The starting design was an 89-residue minibinder that set its first helix and first strand against a loop-rich surface of the target, a DUF7352 domain-containing protein from Actinomycetes. All structures and binding effects described here were computed, not measured.

Target sequence: MTRAIHRYEVPVDDCWHAVDLTGEIVHVDSRSMHTVEIWAIHGPGEPTRRGFRVYGTGHPIPDDAIHVGTAIPPGGQLVWHLLELPETT

Starting design: SRELRRQLDIIDEYADYVMRRRRESEEIELLVNIVARDEREARRYARLLERNIGEVRRILNRLARKYGFRVVEVEVEPGYIHVRLRKLR

Predicted structure:
Amino acid sequence: MTRAIHRYEVPVDDCWHAVDLTGEIVHVDSRSMHTVEIWAIHGPGEPTRRGFRVYGTGHPIPDDAIHVGTAIPPGGQLVWHLLELPETT
Amino acid sequence: SRELRRQLDIIDEYADYVMRRRRESEEIELLVNIVARDEREARRYARLLERNIGEVRRILNRLARKYGFRVVEVEVEPGYIHVRLRKLR
Repeated sequence: MTRAIHRYEVPVDDCWHAVDLTGEIVHVDSRSMHTVEIWAIHGPGEPTRRGFRVYGTGHPIPDDAIHVGTAIPPGGQLVWHLLELPETT
Repeated sequence: SRELRRQLDIIDEYADYVMRRRRESEEIELLVNIVARDEREARRYARLLERNIGEVRRILNRLARKYGFRVVEVEVEPGYIHVRLRKLR
């Protein structure tokens, strides 16, 4: 049984984005101004569809959102907060 | 002022990026960061942007025309500017 850490991207565009994950998120960072990156353990099992949205400091967030990680993109002026939340219709 | 110019540059860069990325969308709701060190400074910058709302709207209208949108709403809040756009038909 082999596991690996995989990288996923979440665009910073004020939208909810789905990511299919099998394992735990272990790191969040941002190496470009408009993308937040997730590193998660990828392993055996069925992926779960999880959803994320990036928020800026001071932005209102939904009551049911759960903080995943915070990253400072290049330039140091802005701070991106990655939150997990259910898809709303 | 230098503070105003910085905030206008942030608006220009982020709105341009989002409208380009989401140019096929019928509607865009975006939140532009107001970069501030604390809540008091965020409120001060919000008032500055409100006093200069004409410049804010000029930037947003220019970008909207570039990507085929119409600006429907602009609201300045401490910490962010809330903008609503609709696709021209």

Along the binder's first helix, E13 hydrogen-bonded to target H34, while Y17 lay against that histidine and bonded to its backbone. Binder Y14 touched target V12 and H34 and hydrogen-bonded to D14. Two binder arginines converged on target D13: R21 formed a salt bridge and also touched P11, and R22 bonded to the backbone and also touched C15.

On the binder's first strand, L31 made a backbone hydrogen bond to target D14 and leaned on H59, while N33 bonded to H59 and rested against target L78 and W80. From the third strand, binder Y80 covered target H59 and P60. This design served as the template, meaning the best design so far, and mutations were carried forward only when a step improved on it.

## Step 1: L30S

The L30S variant's predicted grip on the target was about the same as before. On the binder's first strand, leucine had only grazed target D14, whereas serine hydrogen-bonded to it. Nearby contacts shifted both ways: binder Y14, for example, gained target W80 but lost H34. The new bond brought no clear net benefit, and the template stayed unchanged.

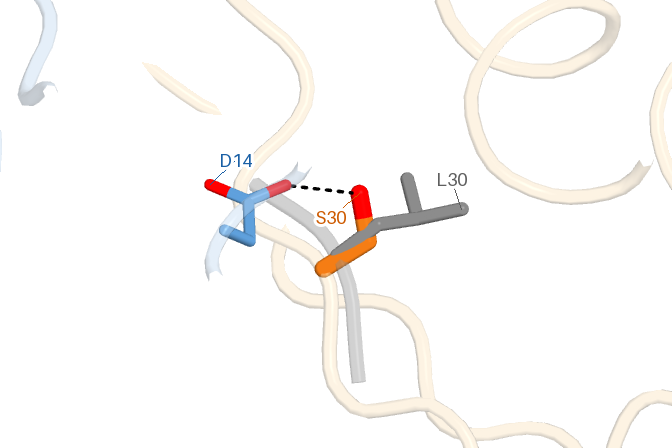
L30S beside target D14, with the old side chain in gray, the new one in orange and the target in blue. Throughout, dashed lines are the polar contacts of just the one model drawn; the text follows the consensus of the predictions, so the two can differ.

## Step 2: N33L

Predicted binding with N33L worsened sharply. The first-strand asparagine had bonded to target H59 beside L78 and W80, and with leucine the binder could not be placed reliably. Those hydrophobic neighbours might seem to invite leucine, but its bulkier shape may have fitted the site poorly. The mutation was dropped.

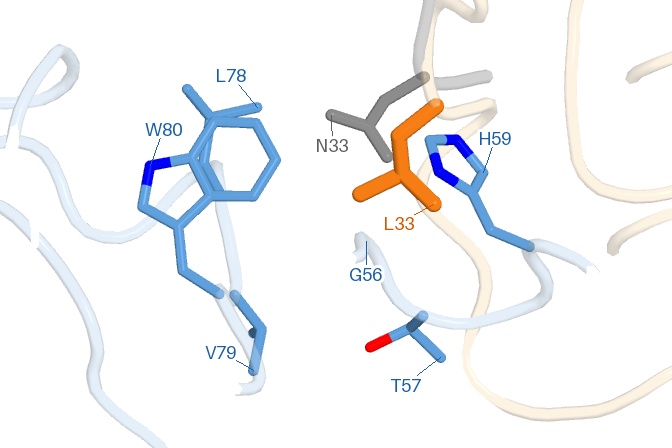
N33L among target G56, T57, H59, L78, V79 and W80.

## Step 3: Y14S

As a result of Y14S, computed affinity decreased. Tyrosine had reached from the binder's helix to target V12, H34 and D14, while serine merely brushed M33 and H34. Serine retains a hydroxyl, but it was presumably too short to replace either the ring's packing or the bond to D14. The template kept Y14.

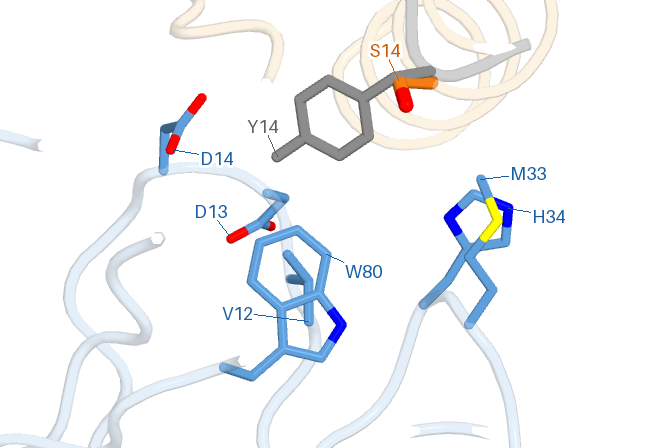
Y14S with target V12, D13, D14, M33, H34 and W80.

## Step 4: R6E/Y17F

On this prediction, R6E/Y17F made binding weaker. Both mutations lay in the binder's first helix. Position 6 lost a faint contact with target Q77, and F17 stayed against target H34 but lacked the hydroxyl to bond to its backbone. Binder Y14 also slipped off H34. This step alone could not divide the loss between the mutations, and neither was kept.

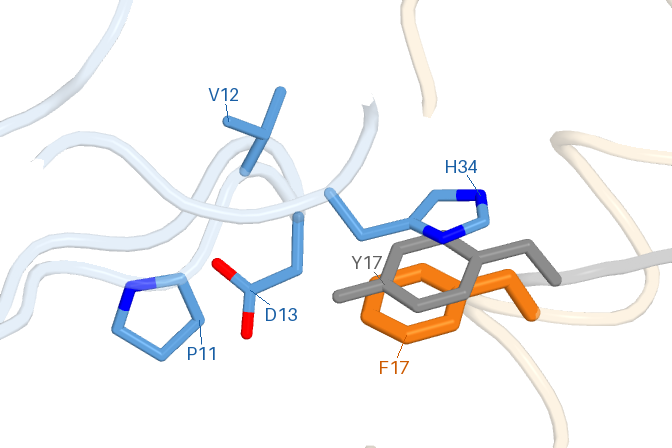
Y17F with target P11, V12, D13 and H34.

## Step 5: R21E/E29A

With R21E/E29A, the modelled binder appeared to hold the target far less tightly. Binder R21 had formed the salt bridge to target D13, while E29, on the first strand, had only skimmed D14. No dependable arrangement emerged for the variant. Repulsion between the new glutamate and D13 was a plausible cause, although neither mutation was tested alone. Both were discarded.

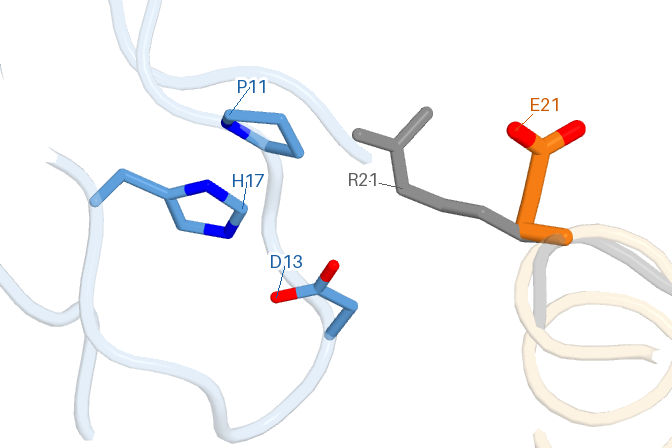
R21E, overlaid on the template's pose, with target P11, D13 and H17.

## Step 6: E13T

E13T amounted to a downgrade in predicted binding. The glutamate on the binder's helix had hydrogen-bonded to target H34, whereas threonine made no lasting contact. A short, beta-branched side chain may have lacked the reach or suited the helix less well. A new contact between binder Y80 and target G58 did not compensate, and E13 stayed.

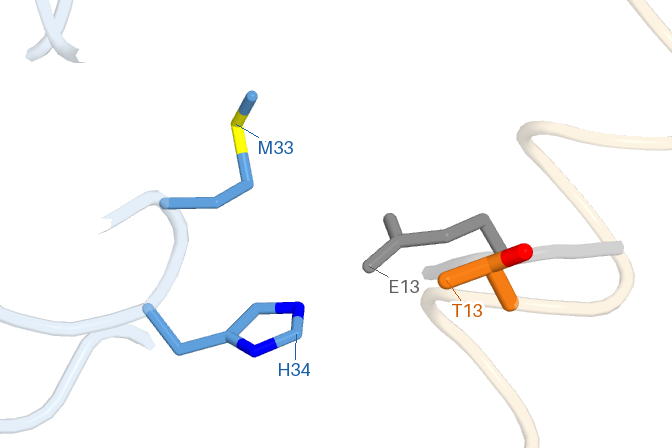
E13T beside target M33 and H34.

## Step 7: Y17R

The Y17R variant's computed grip was much looser than the template's. Binder Y17 had met target H34 with both its ring and its hydroxyl, and the arginine variant had no trustworthy bound structure. A flexible, charged chain was probably a poor substitute for a rigid ring holding a hydrogen-bonding group in place. The template was unchanged.

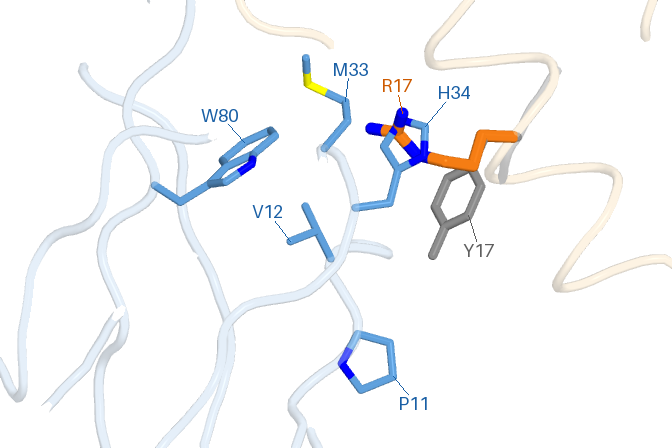
Y17R, overlaid on the template's pose, with target P11, V12, M33, H34 and W80.

## Step 8: R22Y/L31S

Modelled binding with R22Y/L31S worsened greatly. Binder R22 had engaged target D13 and C15 from the helix, and L31 had engaged D14 and H59 from the strand. The pair removed a positive charge near an acidic loop along with a hydrophobic side chain, leaving the binder's placement uncertain. Either loss could have been responsible, and neither mutation went forward.

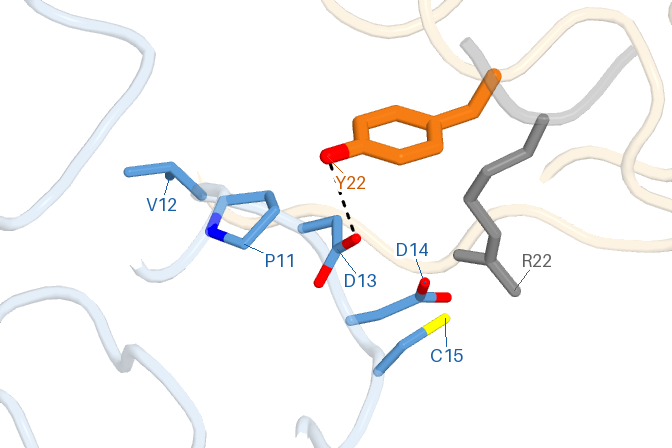
R22Y with target P11, V12, D13, D14 and C15.

## Step 9: Y14T

As a result of Y14T, expected affinity fell steeply. The binder lost the side chain that had spanned target V12, D14 and H34, and no convincing complex was predicted. Threonine fared worse than serine had, perhaps because it added beta branching, which helices tolerate poorly, to the loss of the ring. Y14 was retained.

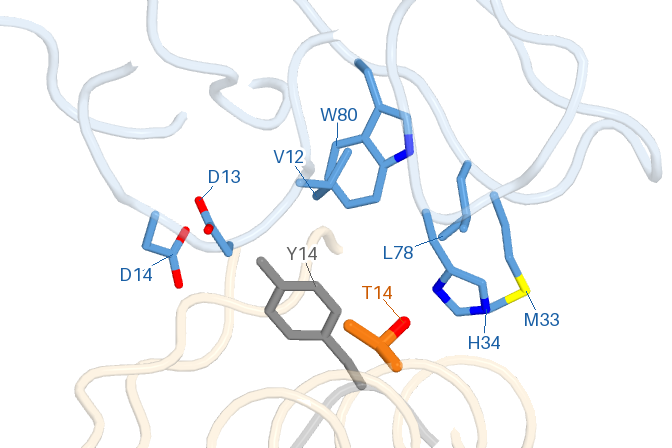
Y14T with target V12, D13, D14, M33, H34, L78 and W80.

## Step 10: R21Y

R21Y was predicted to make binding much weaker. The helix arginine had lain against target P11 and paired with D13, and the variant could not be positioned with confidence. Tyrosine can stack on a proline but cannot form a salt bridge, which suggested that the positive charge mattered here, consistent with step 5. The template kept R21.

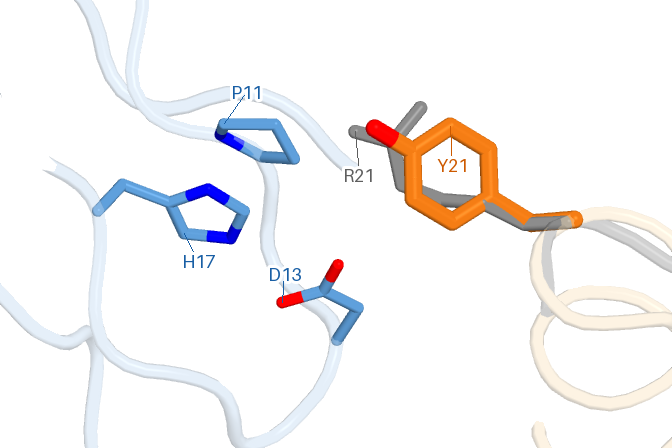
R21Y, overlaid on the template's pose, with target P11, D13 and H17.

## Step 11: Y17F

With Y17F alone, the binder appeared in the prediction to bind less tightly. As in step 4, the ring remained against target H34, the bond to its backbone disappeared, and binder Y14 lost touch with H34. Removing the hydroxyl was therefore costly even without R6E, possibly because it helped seat the helix on this loop. The mutation was not kept.

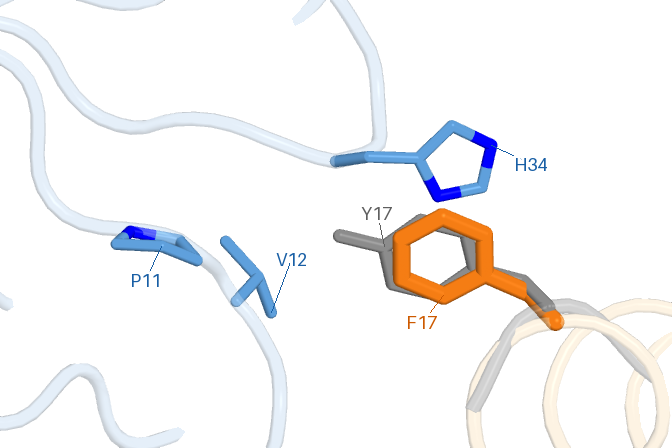
Y17F with target P11, V12 and H34.

## Step 12: Y80L

Y80L was a major downgrade to computed binding. The tyrosine on the binder's third strand had rested on target H59 and P60, and the leucine variant gave no reliable binding geometry. Histidine and proline rings both pair well with a flat aromatic face, which leucine could not offer, so hydrophobicity alone was probably insufficient. Y80 stayed.

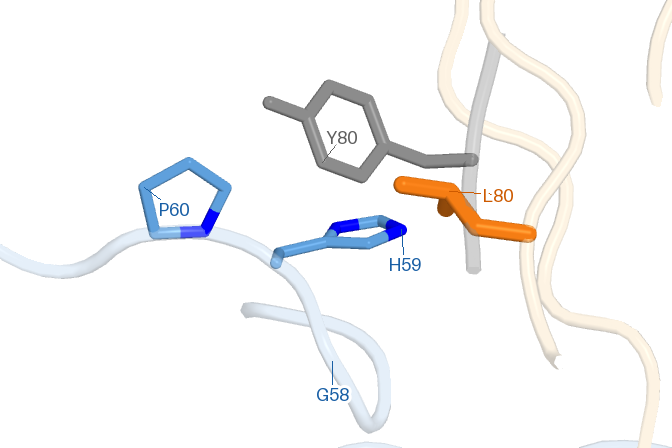
Y80L beside target G58, H59 and P60.

## Step 13: S25E/L30S

The S25E/L30S variant's predicted grip was tighter than before. Binder S25, in a loop, had made no stable contact, whereas glutamate lightly touched target C15. S30 again hydrogen-bonded to target D14. Along the helix, binder E13, Y14 and V18 gained contacts with target M33, W80 and D13, respectively, while Y14 left H34.

Since L30S alone had been neutral, the gain appeared to require S25E, either by itself or together with the serine. Its faint contact did little to explain why. The double mutant became the template.

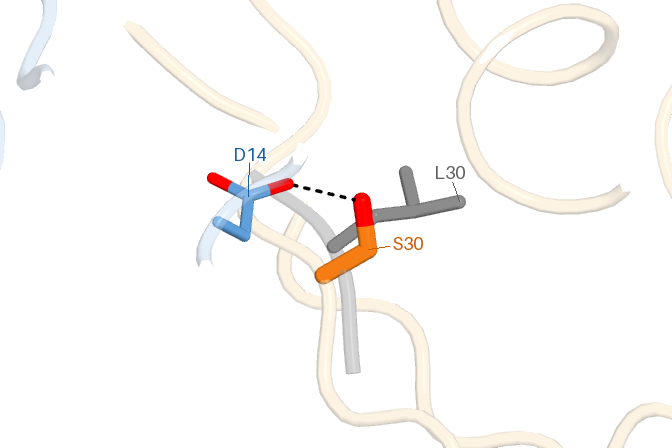
L30S, from the S25E/L30S pair, beside target D14.

## Step 14: G79R

As a result of G79R, modelled affinity increased. The glycine, in a binder loop, had made a backbone hydrogen bond to target H59. Arginine gave that up and lay against target G58. Elsewhere, binder R6 gained a hydrogen bond to target Q77, and binder V35 met L78. The broader contact may have outweighed the lost bond, and G79R joined the template.

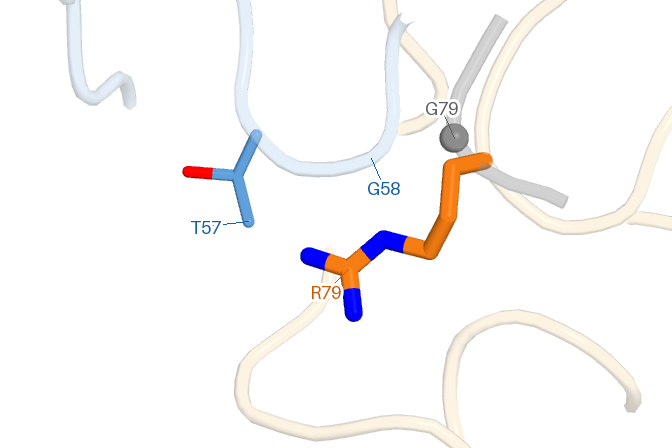
G79R beside target T57 and G58.

## Step 15: Y17R

On the updated template, Y17R was predicted to make binding far weaker. Binder Y17 had still been lying against target H34 and bonding to its backbone, and arginine again left the complex poorly defined. The gains elsewhere had apparently not relieved the need for this tyrosine, so it stayed.

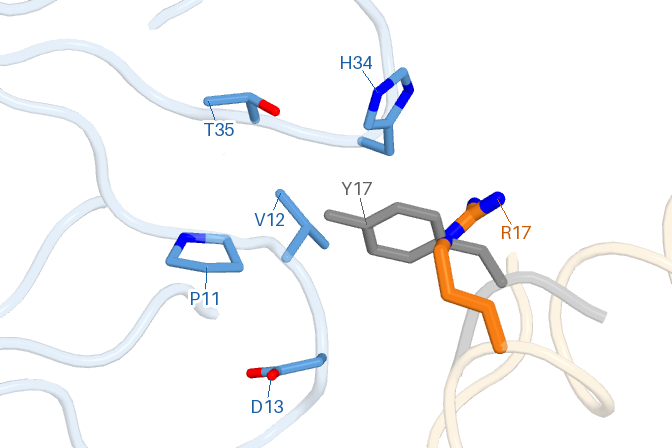
Y17R with target P11, V12, D13, H34 and T35.

## Step 16: N33P

With N33P, the modelled binder appeared to hold the target much more tightly. Proline kept the first strand's contacts with target L78 and W80 while giving up asparagine's hydrogen bond to H59. The backbone of binder R79 regained its bond to H59, and binder E13 let go of target H34.

The asparagine's bond was evidently dispensable. Given how badly leucine had fared on the starting template, the site seemed to reward a compact nonpolar shape, and proline's rigidity may also have steadied the backbone. N33P was carried forward.

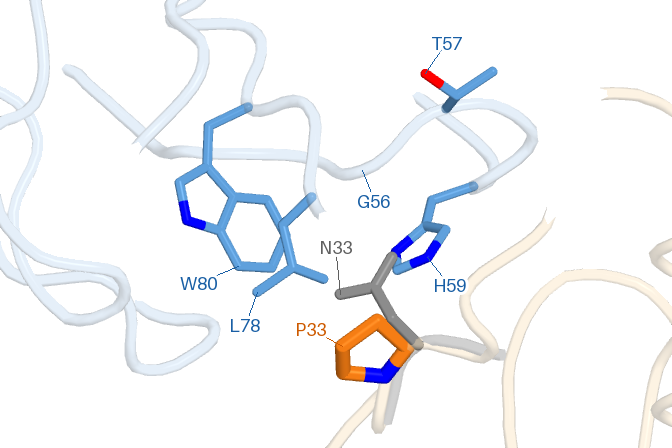
N33P among target G56, T57, H59, L78 and W80.

## Step 17: E13H

E13H was a large downgrade to predicted binding. Histidine touched target M33 from the binder's helix just as glutamate had, although the bond between binder R79 and target H59 was lost elsewhere. The local contacts did not explain so large a drop. The template kept E13.

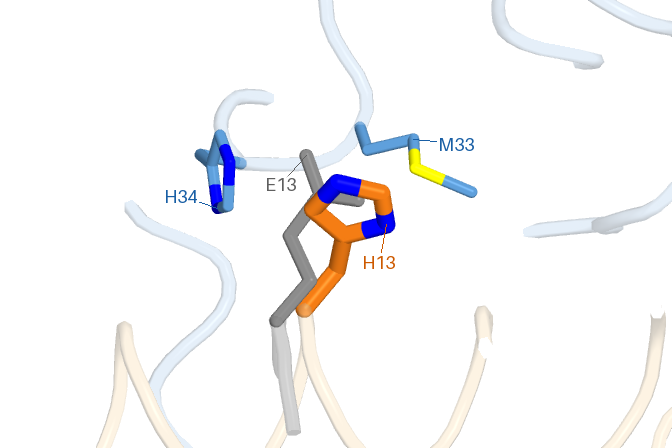
E13H beside target M33 and H34.

## Step 18: Y14W/L31S

Computed binding with Y14W/L31S worsened severely. On the helix, tryptophan kept target V12 and M33 and reached H34, but lost tyrosine's contact with W80 and its bond to D14. On the strand, serine preserved the backbone bond to target D14 and the contact with H59 but lost P60. Binder E13 also separated from M33, and binder V18 and R22 no longer pressed against D13. The damage could not be assigned to one mutation, and both were dropped.

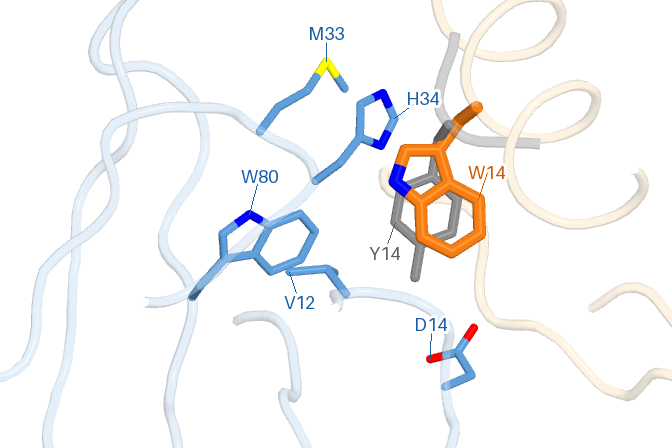
Y14W with target V12, D14, M33, H34 and W80.

## Step 19: Y14I

As a result of Y14I, predicted affinity decreased sharply. In the template, binder Y14 nestled against target V12, M33 and W80 while bonding to D14. With isoleucine, no credible placement was found. Like threonine, it is beta-branched and has no ring, supporting the inference that this site favored tyrosine's shape and reach. The mutation was discarded.

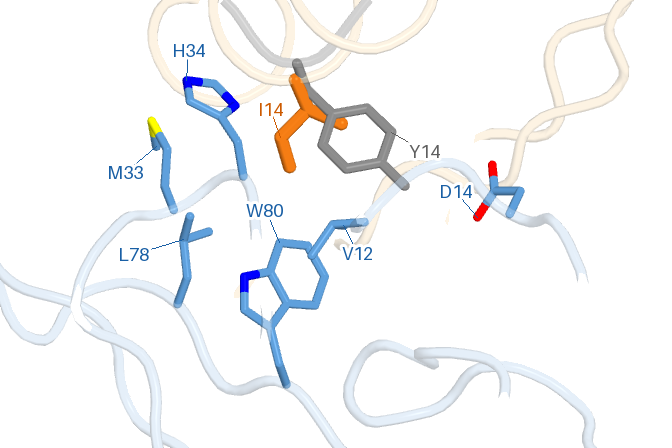
Y14I with target V12, D14, M33, H34, L78 and W80.

## The final design

The best design overall was the template from step 16, carrying S25E/L30S/N33P/G79R. Its predicted binding was far better than the starting design's, and its interface was modelled with confidence.

Final sequence: SRELRRQLDIIDEYADYVMRRRREEEEIESLVPIVARDEREARRYARLLERNIGEVRRILNRLARKYGFRVVEVEVEPRYIHVRLRKLR

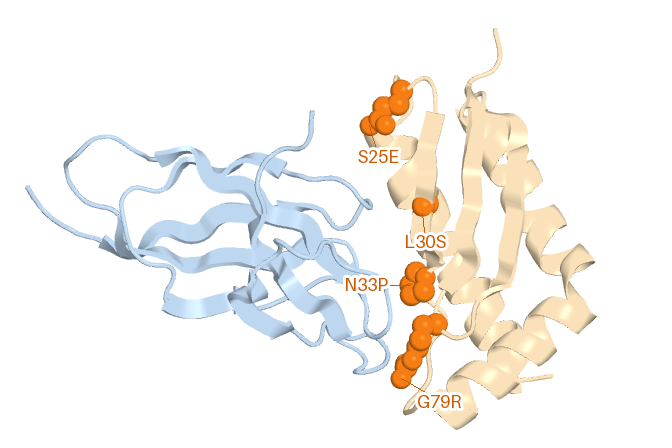
The whole final complex, with the target in pale blue, the binder in pale orange and the side chains that differ from the start as orange spheres.

## What this target wants from a binder

On the binder's helix, the predictions favored two tyrosines. Y14 joined the target's hydrophobic V12, M33 and W80 to a hydrogen bond with D14, and Y17 lay against H34. Y17 outperformed phenylalanine in the starting design, although its bond to the H34 backbone was not seen in the final model. Binder R21 supplied a positive charge opposite target D13, supported by R22, which was never changed alone. At binder position 13, glutamate was preferred to threonine or histidine.

On the strands, the favored arrangement had binder L31 bonding through its backbone to target D14, a compact P33 against target L78 and W80, and an aromatic Y80 over target H59 and P60. Around these, binder R79 and the E25/S30 pair improved predicted binding.

The predictions argued against small or beta-branched residues at binder position 14, arginine or phenylalanine at 17, loss of the positive charge at 21, and leucine at 33 or 80. They also cautioned against judging a mutation by its hydrogen bonds alone: L30S added one with no clear benefit by itself, while N33P gave up its own and produced the largest predicted gain.